Fitting a nanobody to the sulfur carrier subunit of molybdopterin synthase

A protein surface built from strands and loops poses a mixed chemical problem. Greasy side chains lie beside polar groups that are already well served by water, and a binder has to make up for whatever water it displaces. The site here is such a surface, on a eukaryotic molybdopterin synthase sulfur carrier subunit.

The target sequence is: MQIKVLYFAKSREVAGVNEQTFELGDGAHTEDLLAQIIAAHPALDSVMKTCVFALNQEYVRPQDKEALKDGDEVAIIPPLSGG

The starting nanobody is: QVQLVESGGGSVQAGGSLRLSCAASGQTSSLGMMGWFRQAPGKEREGVAALLTEYGVTYYADSVKGRFTVSLDNAKNTVYLQMNSLKPEDTALYYCAALEGWLGMDLDEEDYYYWGQGTQVTVSA

Co-folded model of the target and the binder:
Amino acid sequence: MQIKVLYFAKSREVAGVNEQTFELGDGAHTEDLLAQIIAAHPALDSVMKTCVFALNQEYVRPQDKEALKDGDEVAIIPPLSGG
Amino acid sequence: QVQLVESGGGSVQAGGSLRLSCAASGQTSSLGMMGWFRQAPGKEREGVAALLTEYGVTYYADSVKGRFTVSLDNAKNTVYLQMNSLKPEDTALYYCAALEGWLGMDLDEEDYYYWGQGTQVTVSA
Repeated sequence: MQIKVLYFAKSREVAGVNEQTFELGDGAHTEDLLAQIIAAHPALDSVMKTCVFALNQEYVRPQDKEALKDGDEVAIIPPLSGG
Repeated sequence: QVQLVESGGGSVQAGGSLRLSCAASGQTSSLGMMGWFRQAPGKEREGVAALLTEYGVTYYADSVKGRFTVSLDNAKNTVYLQMNSLKPEDTALYYCAALEGWLGMDLDEEDYYYWGQGTQVTVSA
């Protein structure tokens, strides 16, 4: 299955791209995707500890085991400092 | 400074719908998270829904998931709570709350700085 990852703010700076498509096996979950993101971008490991993750614009905690399907979109959203 | 004003409350029979509005005014460009809370008589105030304003990411309490929808109209600086399939248990004073920036998605009222005065929702059997 193909999953589209969107990187924002600090995660975009560290990843060096705005988006990236990952190929995962059938039955993959959000935790499998996060592991592949870190494998591709090791510097994101620390950044992602403070990020909000969204699966198709719905909040997902990193420890949640959500099933993925082909064409899903996952956003990596670092926190914003209050103005 | 930010001011929040709720509206749209009222009385409705069970199974009905209401749409609440929360108009934000003042220095609203710094608001990163907005949410809805409610307090039933004799109970503690509880979180209902939250939204990240820039990214449109939403989060809901289990008790309202699938029935309530939070949304934002950026042009009007207004957050809505569409409440469908209302139950008598949804009867409460509903508050809008907001935070400059954001620190994570949650429904913990201690993380929200700005508060409205509330709008009453009454659901009769």

Every structure and outcome below is a computed prediction, untested by experiment. Residues are numbered sequentially along each chain, not by an antibody scheme. Each round makes one mutation in the parent, meaning the best design so far, within the binding loops known as CDRs.

Problem: Is the M105Y variant, altered in CDR3, worth making for tighter binding?

Solution: No, it is predicted to bind worse. A flexible methionine gives way to a bulky aromatic ring, but neither design can be placed reliably on the target, so there are no contacts to explain the loss. The starting design remains the parent.

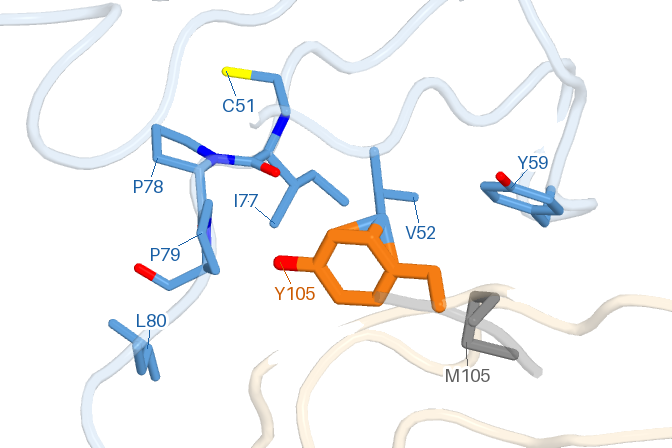
M105Y, with the old side chain in gray, the new one in orange, and target residues including V52, Y59 and I77 in blue. The close-ups each come from a single predicted structure, whose polar contacts are dashed; the text counts only contacts that most of the models share.

Problem: Is V57I, in CDR2, predicted to give the better binder?

Solution: No, the prediction is worse. Isoleucine keeps valine's branched, nonpolar character and adds one carbon. With the binding geometry uncertain before and after, the cost of that carbon cannot be traced. V57 stays.

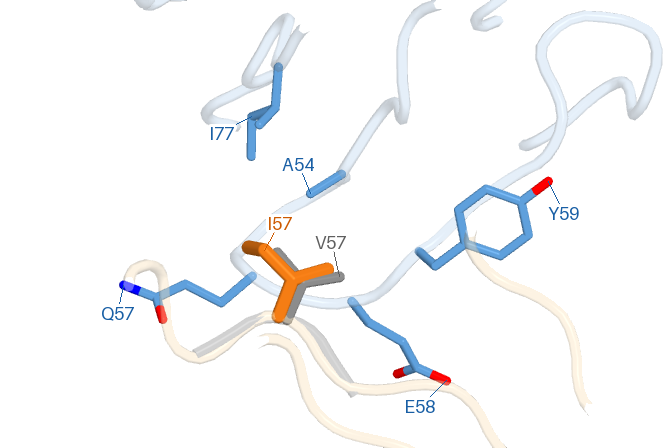
V57I with target residues A54, Q57, E58, Y59 and I77.

Problem: Is V57H a gain-of-affinity mutation?

Solution: No, it reduces predicted affinity. Histidine puts a larger, polar ring at the same CDR2 position. Again neither design settles into a trustworthy arrangement, and the valine is kept.

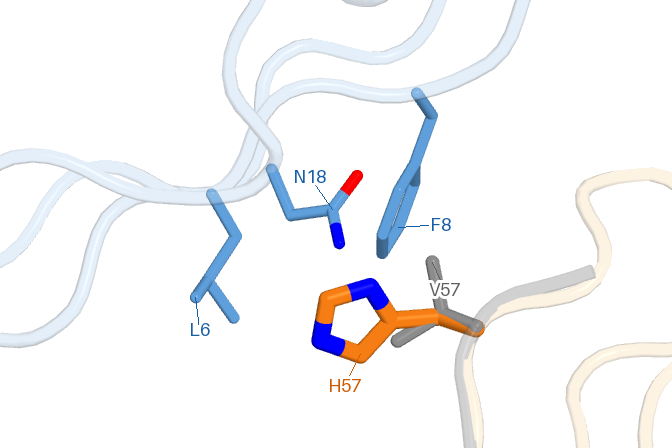
V57H, with the old binder laid onto the new pose, and target residues L6, F8 and N18.

Problem: Should Y59F, in the binder's CDR2, bind worse than the parent?

Solution: Yes, weaker binding is expected. The mutation removes only tyrosine's hydroxyl, which hints that this group is useful, though neither model is dependable enough to show how. The tyrosine stays.

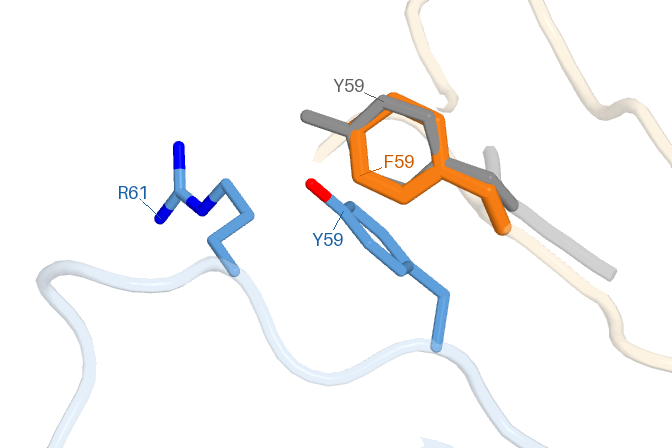
Binder mutation Y59F with the target's Y59 and R61.

Problem: Might G56H, in CDR2, be expected to bind more poorly?

Solution: No, it is predicted to bind better, and the nanobody now takes up a credible position on the target. The new histidine only grazes Q57 in a target loop, which hardly explains the gain. Glycine is unusually flexible, so replacing it may help settle the shape of CDR2. G56H joins the parent.

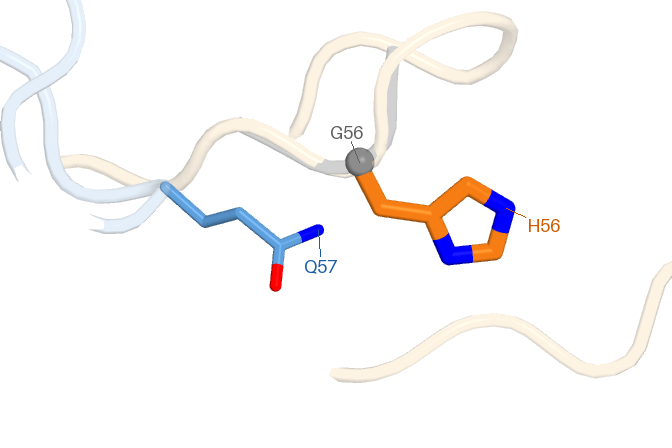
G56H with target residue Q57.

Problem: Does the binder mutation Y59W favour or disfavour binding?

Solution: It disfavours binding in the prediction. In the new parent, the binder's Y59 rests against a target loop tyrosine that happens also to be Y59. With tryptophan, the placement of the nanobody becomes uncertain. Since phenylalanine also loses, both the size and the hydroxyl of tyrosine may matter, and it is retained.

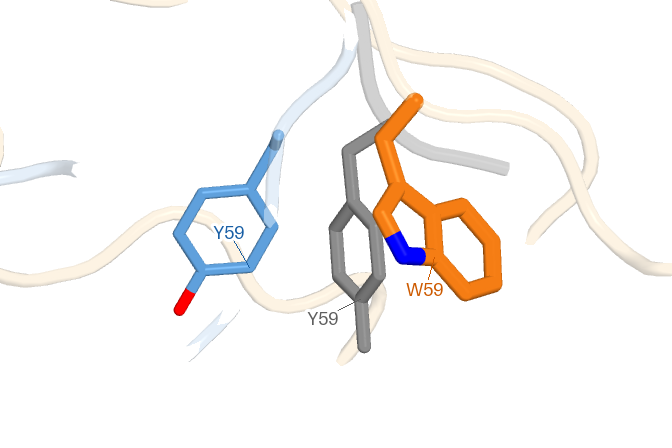
Binder mutation Y59W with the target's Y59.

Problem: Is the L103D variant, altered in CDR3, worth synthesizing?

Solution: Yes, probably, as predicted binding improves. The leucine only brushes the target's helical T50 and loop residue P79, whereas the aspartate sits against P79. A greasy side chain with so little contact may be left largely in water, where a short, charged one is more comfortable. No salt bridge appears. L103D is carried forward alongside G56H.

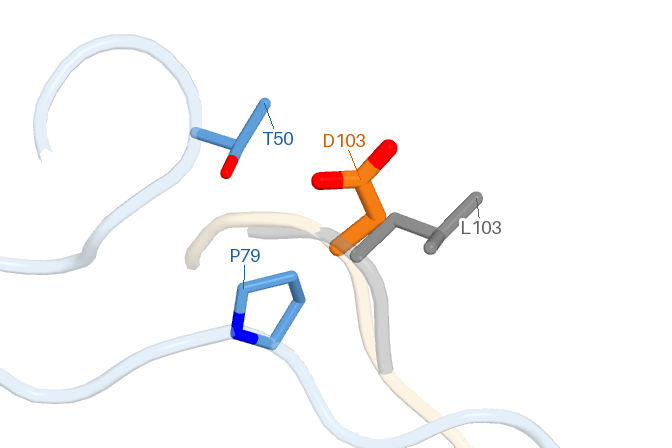
L103D with target residues T50 and P79.

Problem: Is Y55W, in CDR2, predicted to be the better binder?

Solution: No, it is predicted to be worse. The binder's Y55 lies against F8 and I77, both nonpolar residues on target strands. Tryptophan keeps I77 but loses F8, suggesting that the larger ring system fits this patch less well. The parent keeps Y55.

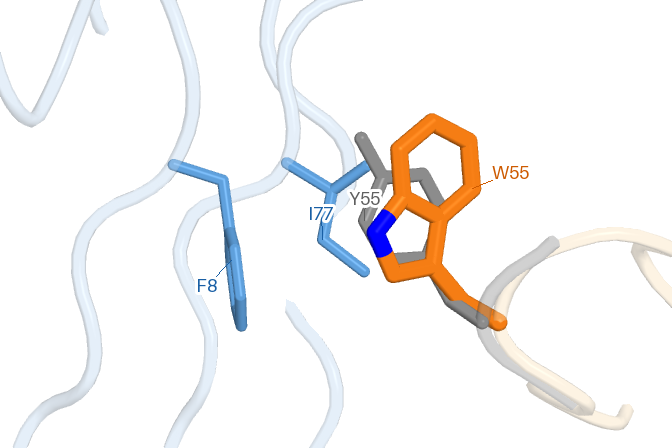
Y55W with target residues F8 and I77.

Problem: Does H56T raise affinity?

Solution: No, computed affinity falls. Threonine makes the same glancing contact with target Q57 as histidine, so the contacts do not account for the difference. Simply having a side chain in place of glycine seems not to be the whole story, and H56 stays.

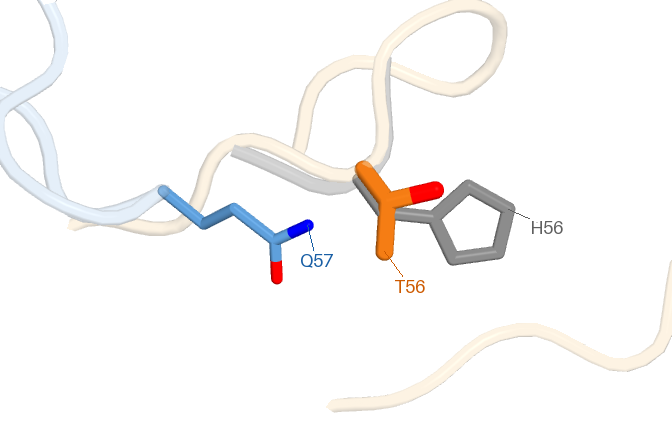
H56T with target residue Q57.

Problem: Should the V57N variant bind worse than the parent?

Solution: Yes, it is predicted to bind far worse. The binder's V57 nestles against the target's strand residue A54 and the ring of its Y59. With asparagine, no reliable binding arrangement remains. A likely reason is that an amide would give up water on this nonpolar patch without gaining hydrogen bonds in return. The mutation is dropped.

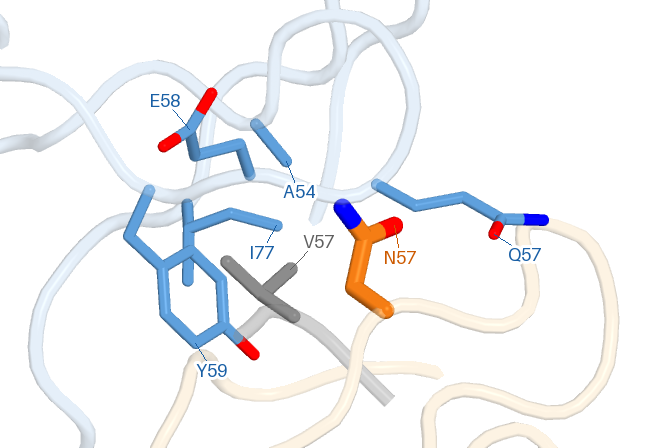
V57N with target residues including A54 and Y59.

Problem: Might T58I, in CDR2, be expected to weaken binding?

Solution: No, predicted binding is about the same. The binder's T58 hydrogen-bonds through its backbone to the backbone of target Q57 and Y59, and isoleucine preserves this pairing. Both residues branch close to the main chain and suit an extended conformation, which may explain the tolerance. With no clear gain, the parent keeps T58.

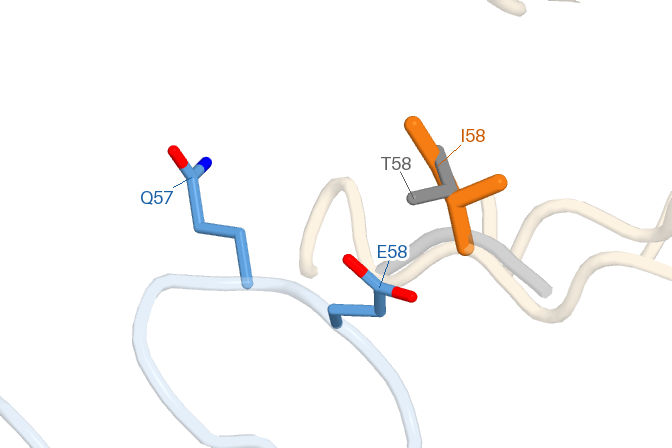
T58I with target residues Q57 and E58.

Problem: Does V57S favour or disfavour binding?

Solution: It strongly disfavours predicted binding. Valine's fit against target A54 and Y59 gives way to a complex too uncertain to interpret. Taken with isoleucine, histidine and asparagine, the serine result suggests that this position needs both nonpolar character and about the size of valine. V57 is retained.

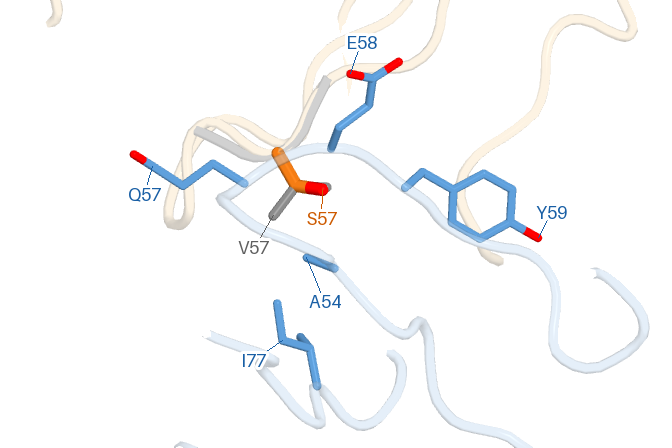
V57S, laid onto the earlier design's pose, with target residues including A54 and Y59.

Problem: Is M105R worth making if the goal is tighter binding?

Solution: No, it is expected to bind far worse. In this parent, the binder's M105 leans on the target's strand residue V52 and on its Y59. The arginine variant cannot be placed with confidence. Arginine is also long and flexible, but its charged tip is probably costly to bury against these side chains. Methionine stays.

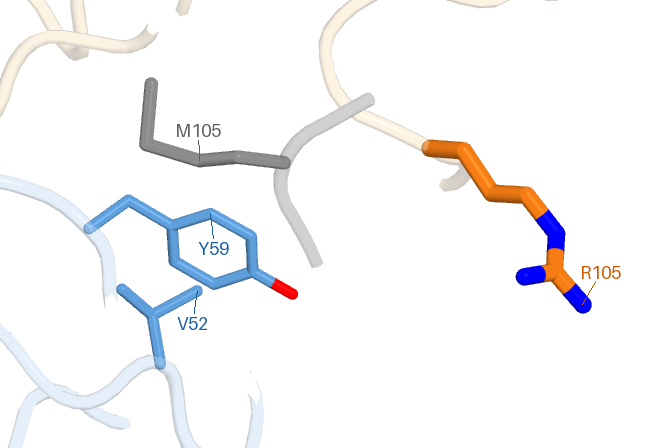
M105R, laid onto the earlier design's pose, with target residues V52 and Y59.

Problem: Is Y55F predicted to improve on the parent?

Solution: No, it is predicted to bind worse. Phenylalanine meets target F8 and I77 just as tyrosine does, so the contacts leave the loss unexplained. The hydroxyl may help by facing water or supporting the loop. Y55 is kept.

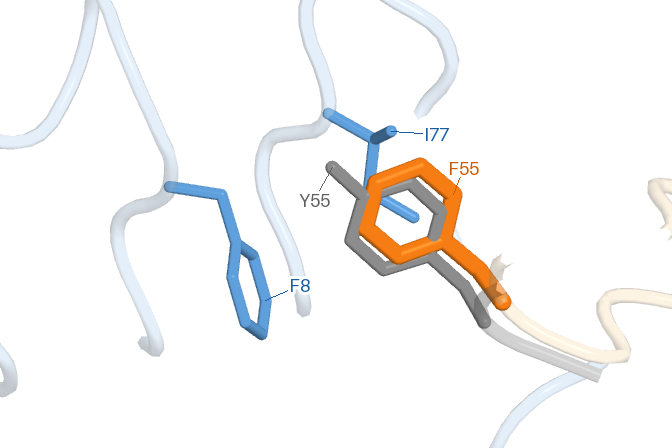
Y55F with target residues F8 and I77.

Problem: Is T58E a gain-of-affinity mutation?

Solution: No, modelled affinity drops. The backbone hydrogen bonds to target Q57 and Y59 survive, so the cause presumably lies in the side chain. Glutamate lacks the early branch shared by threonine and isoleucine, and it brings a negative charge near the target's E58. Either could contribute, and T58 stays.

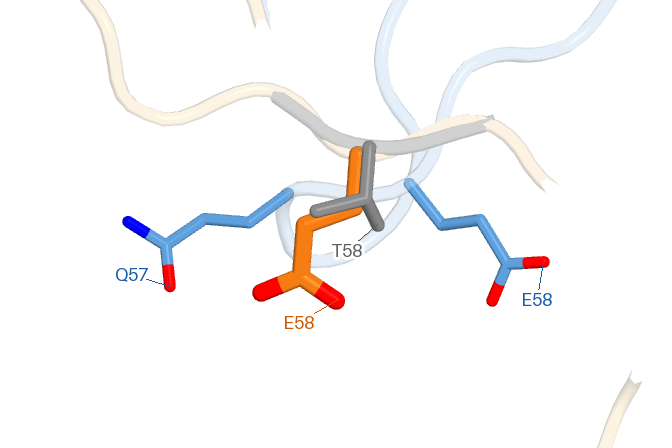
T58E with target residues Q57 and E58.

Problem: Should W102F, in CDR3, bind worse than the parent?

Solution: No, it is predicted to bind far better. The tryptophan lies against target V52 and I77 on the strands and P78, P79 and L80 in the C-terminal loop, with a main-chain hydrogen bond to the backbone of L80. Phenylalanine keeps that bond and all of the packing except with P78.

No new partner explains so large a gain. The smaller, wholly nonpolar ring may fit this hydrophobic surface with less strain, a reminder that touching more residues need not mean fitting better. W102F enters the parent.

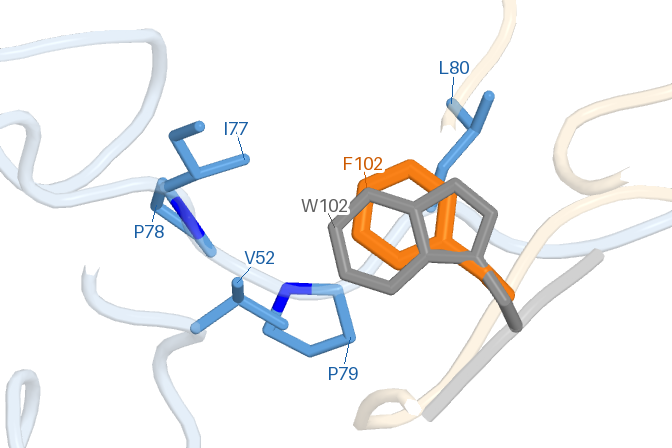
W102F with target residues V52, I77, P78, P79 and L80.

Problem: Might the M105I variant be expected to bind more poorly?

Solution: Yes, poorer binding is expected. With F102 in place, the binder's M105 rests only on target Y59. Isoleucine keeps that contact and also reaches target V52, as does the binder's L52, but F102 loses its hold on V52. The branched side chain may disturb a more valuable interaction that flexible methionine leaves alone. The parent is unchanged.

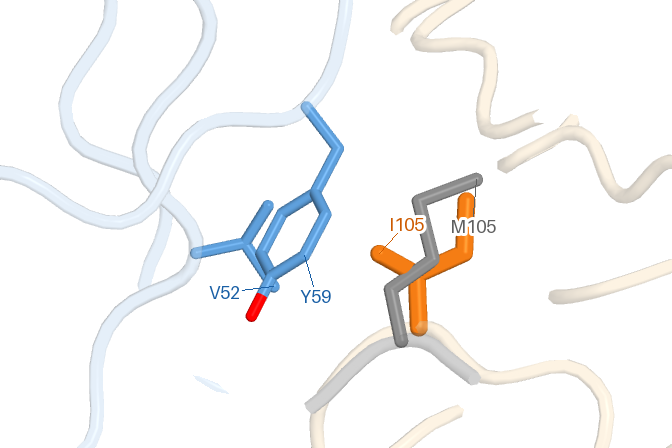
M105I with target residues V52 and Y59.

The best design overall combines G56H, L103D and W102F. It is predicted to bind far better than the starting nanobody, and its interface is modelled with confidence.

Its sequence is: QVQLVESGGGSVQAGGSLRLSCAASGQTSSLGMMGWFRQAPGKEREGVAALLTEYHVTYYADSVKGRFTVSLDNAKNTVYLQMNSLKPEDTALYYCAALEGFDGMDLDEEDYYYWGQGTQVTVSA

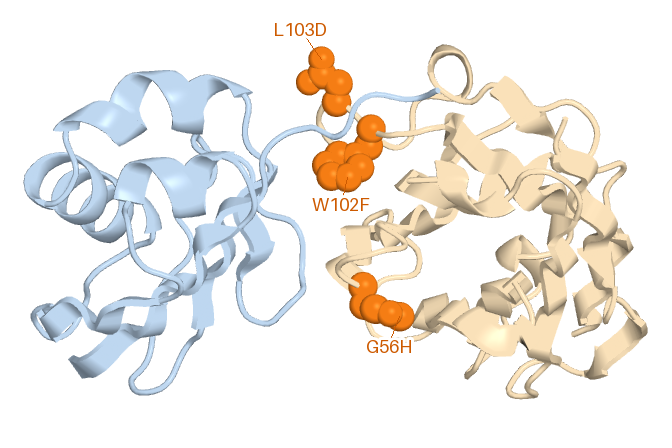
The whole final complex, with the target in pale blue, the binder in pale orange, and the side chains of H56, F102 and D103 as orange spheres.

The predictions favour a binder that combines closely sized hydrophobic side chains with backbone hydrogen bonds. In CDR3, position 102 does best with phenylalanine, which covers target V52, I77, P79 and L80 while its backbone pairs with L80. Beside it, aspartate is preferred to leucine at 103, against target P79, and flexible methionine at 105 meets target Y59. The binder's E100 also touches target G82, though no round tests its importance.

In CDR2, the predictions favour tyrosine at 55 for target F8 and I77, compact valine at 57 for target A54 and Y59, and tyrosine at 59 against that same target ring. Histidine is the best residue tried at 56, despite its light contact. Position 58 pairs its backbone with target Q57 and Y59, and accepts either threonine or isoleucine.

The largest predicted penalties come from polar asparagine or serine at binder position 57 and charged arginine at 105. The models also argue against glutamate at 58, anything larger than valine at 57, tyrosine or isoleucine at 105, and trading the tyrosines at 55 and 59 for other aromatics. Extra bulk is no shortcut on this surface: at binder positions 55, 59 and 102 alike, the favoured residue has a single ring, and tryptophan fares worse.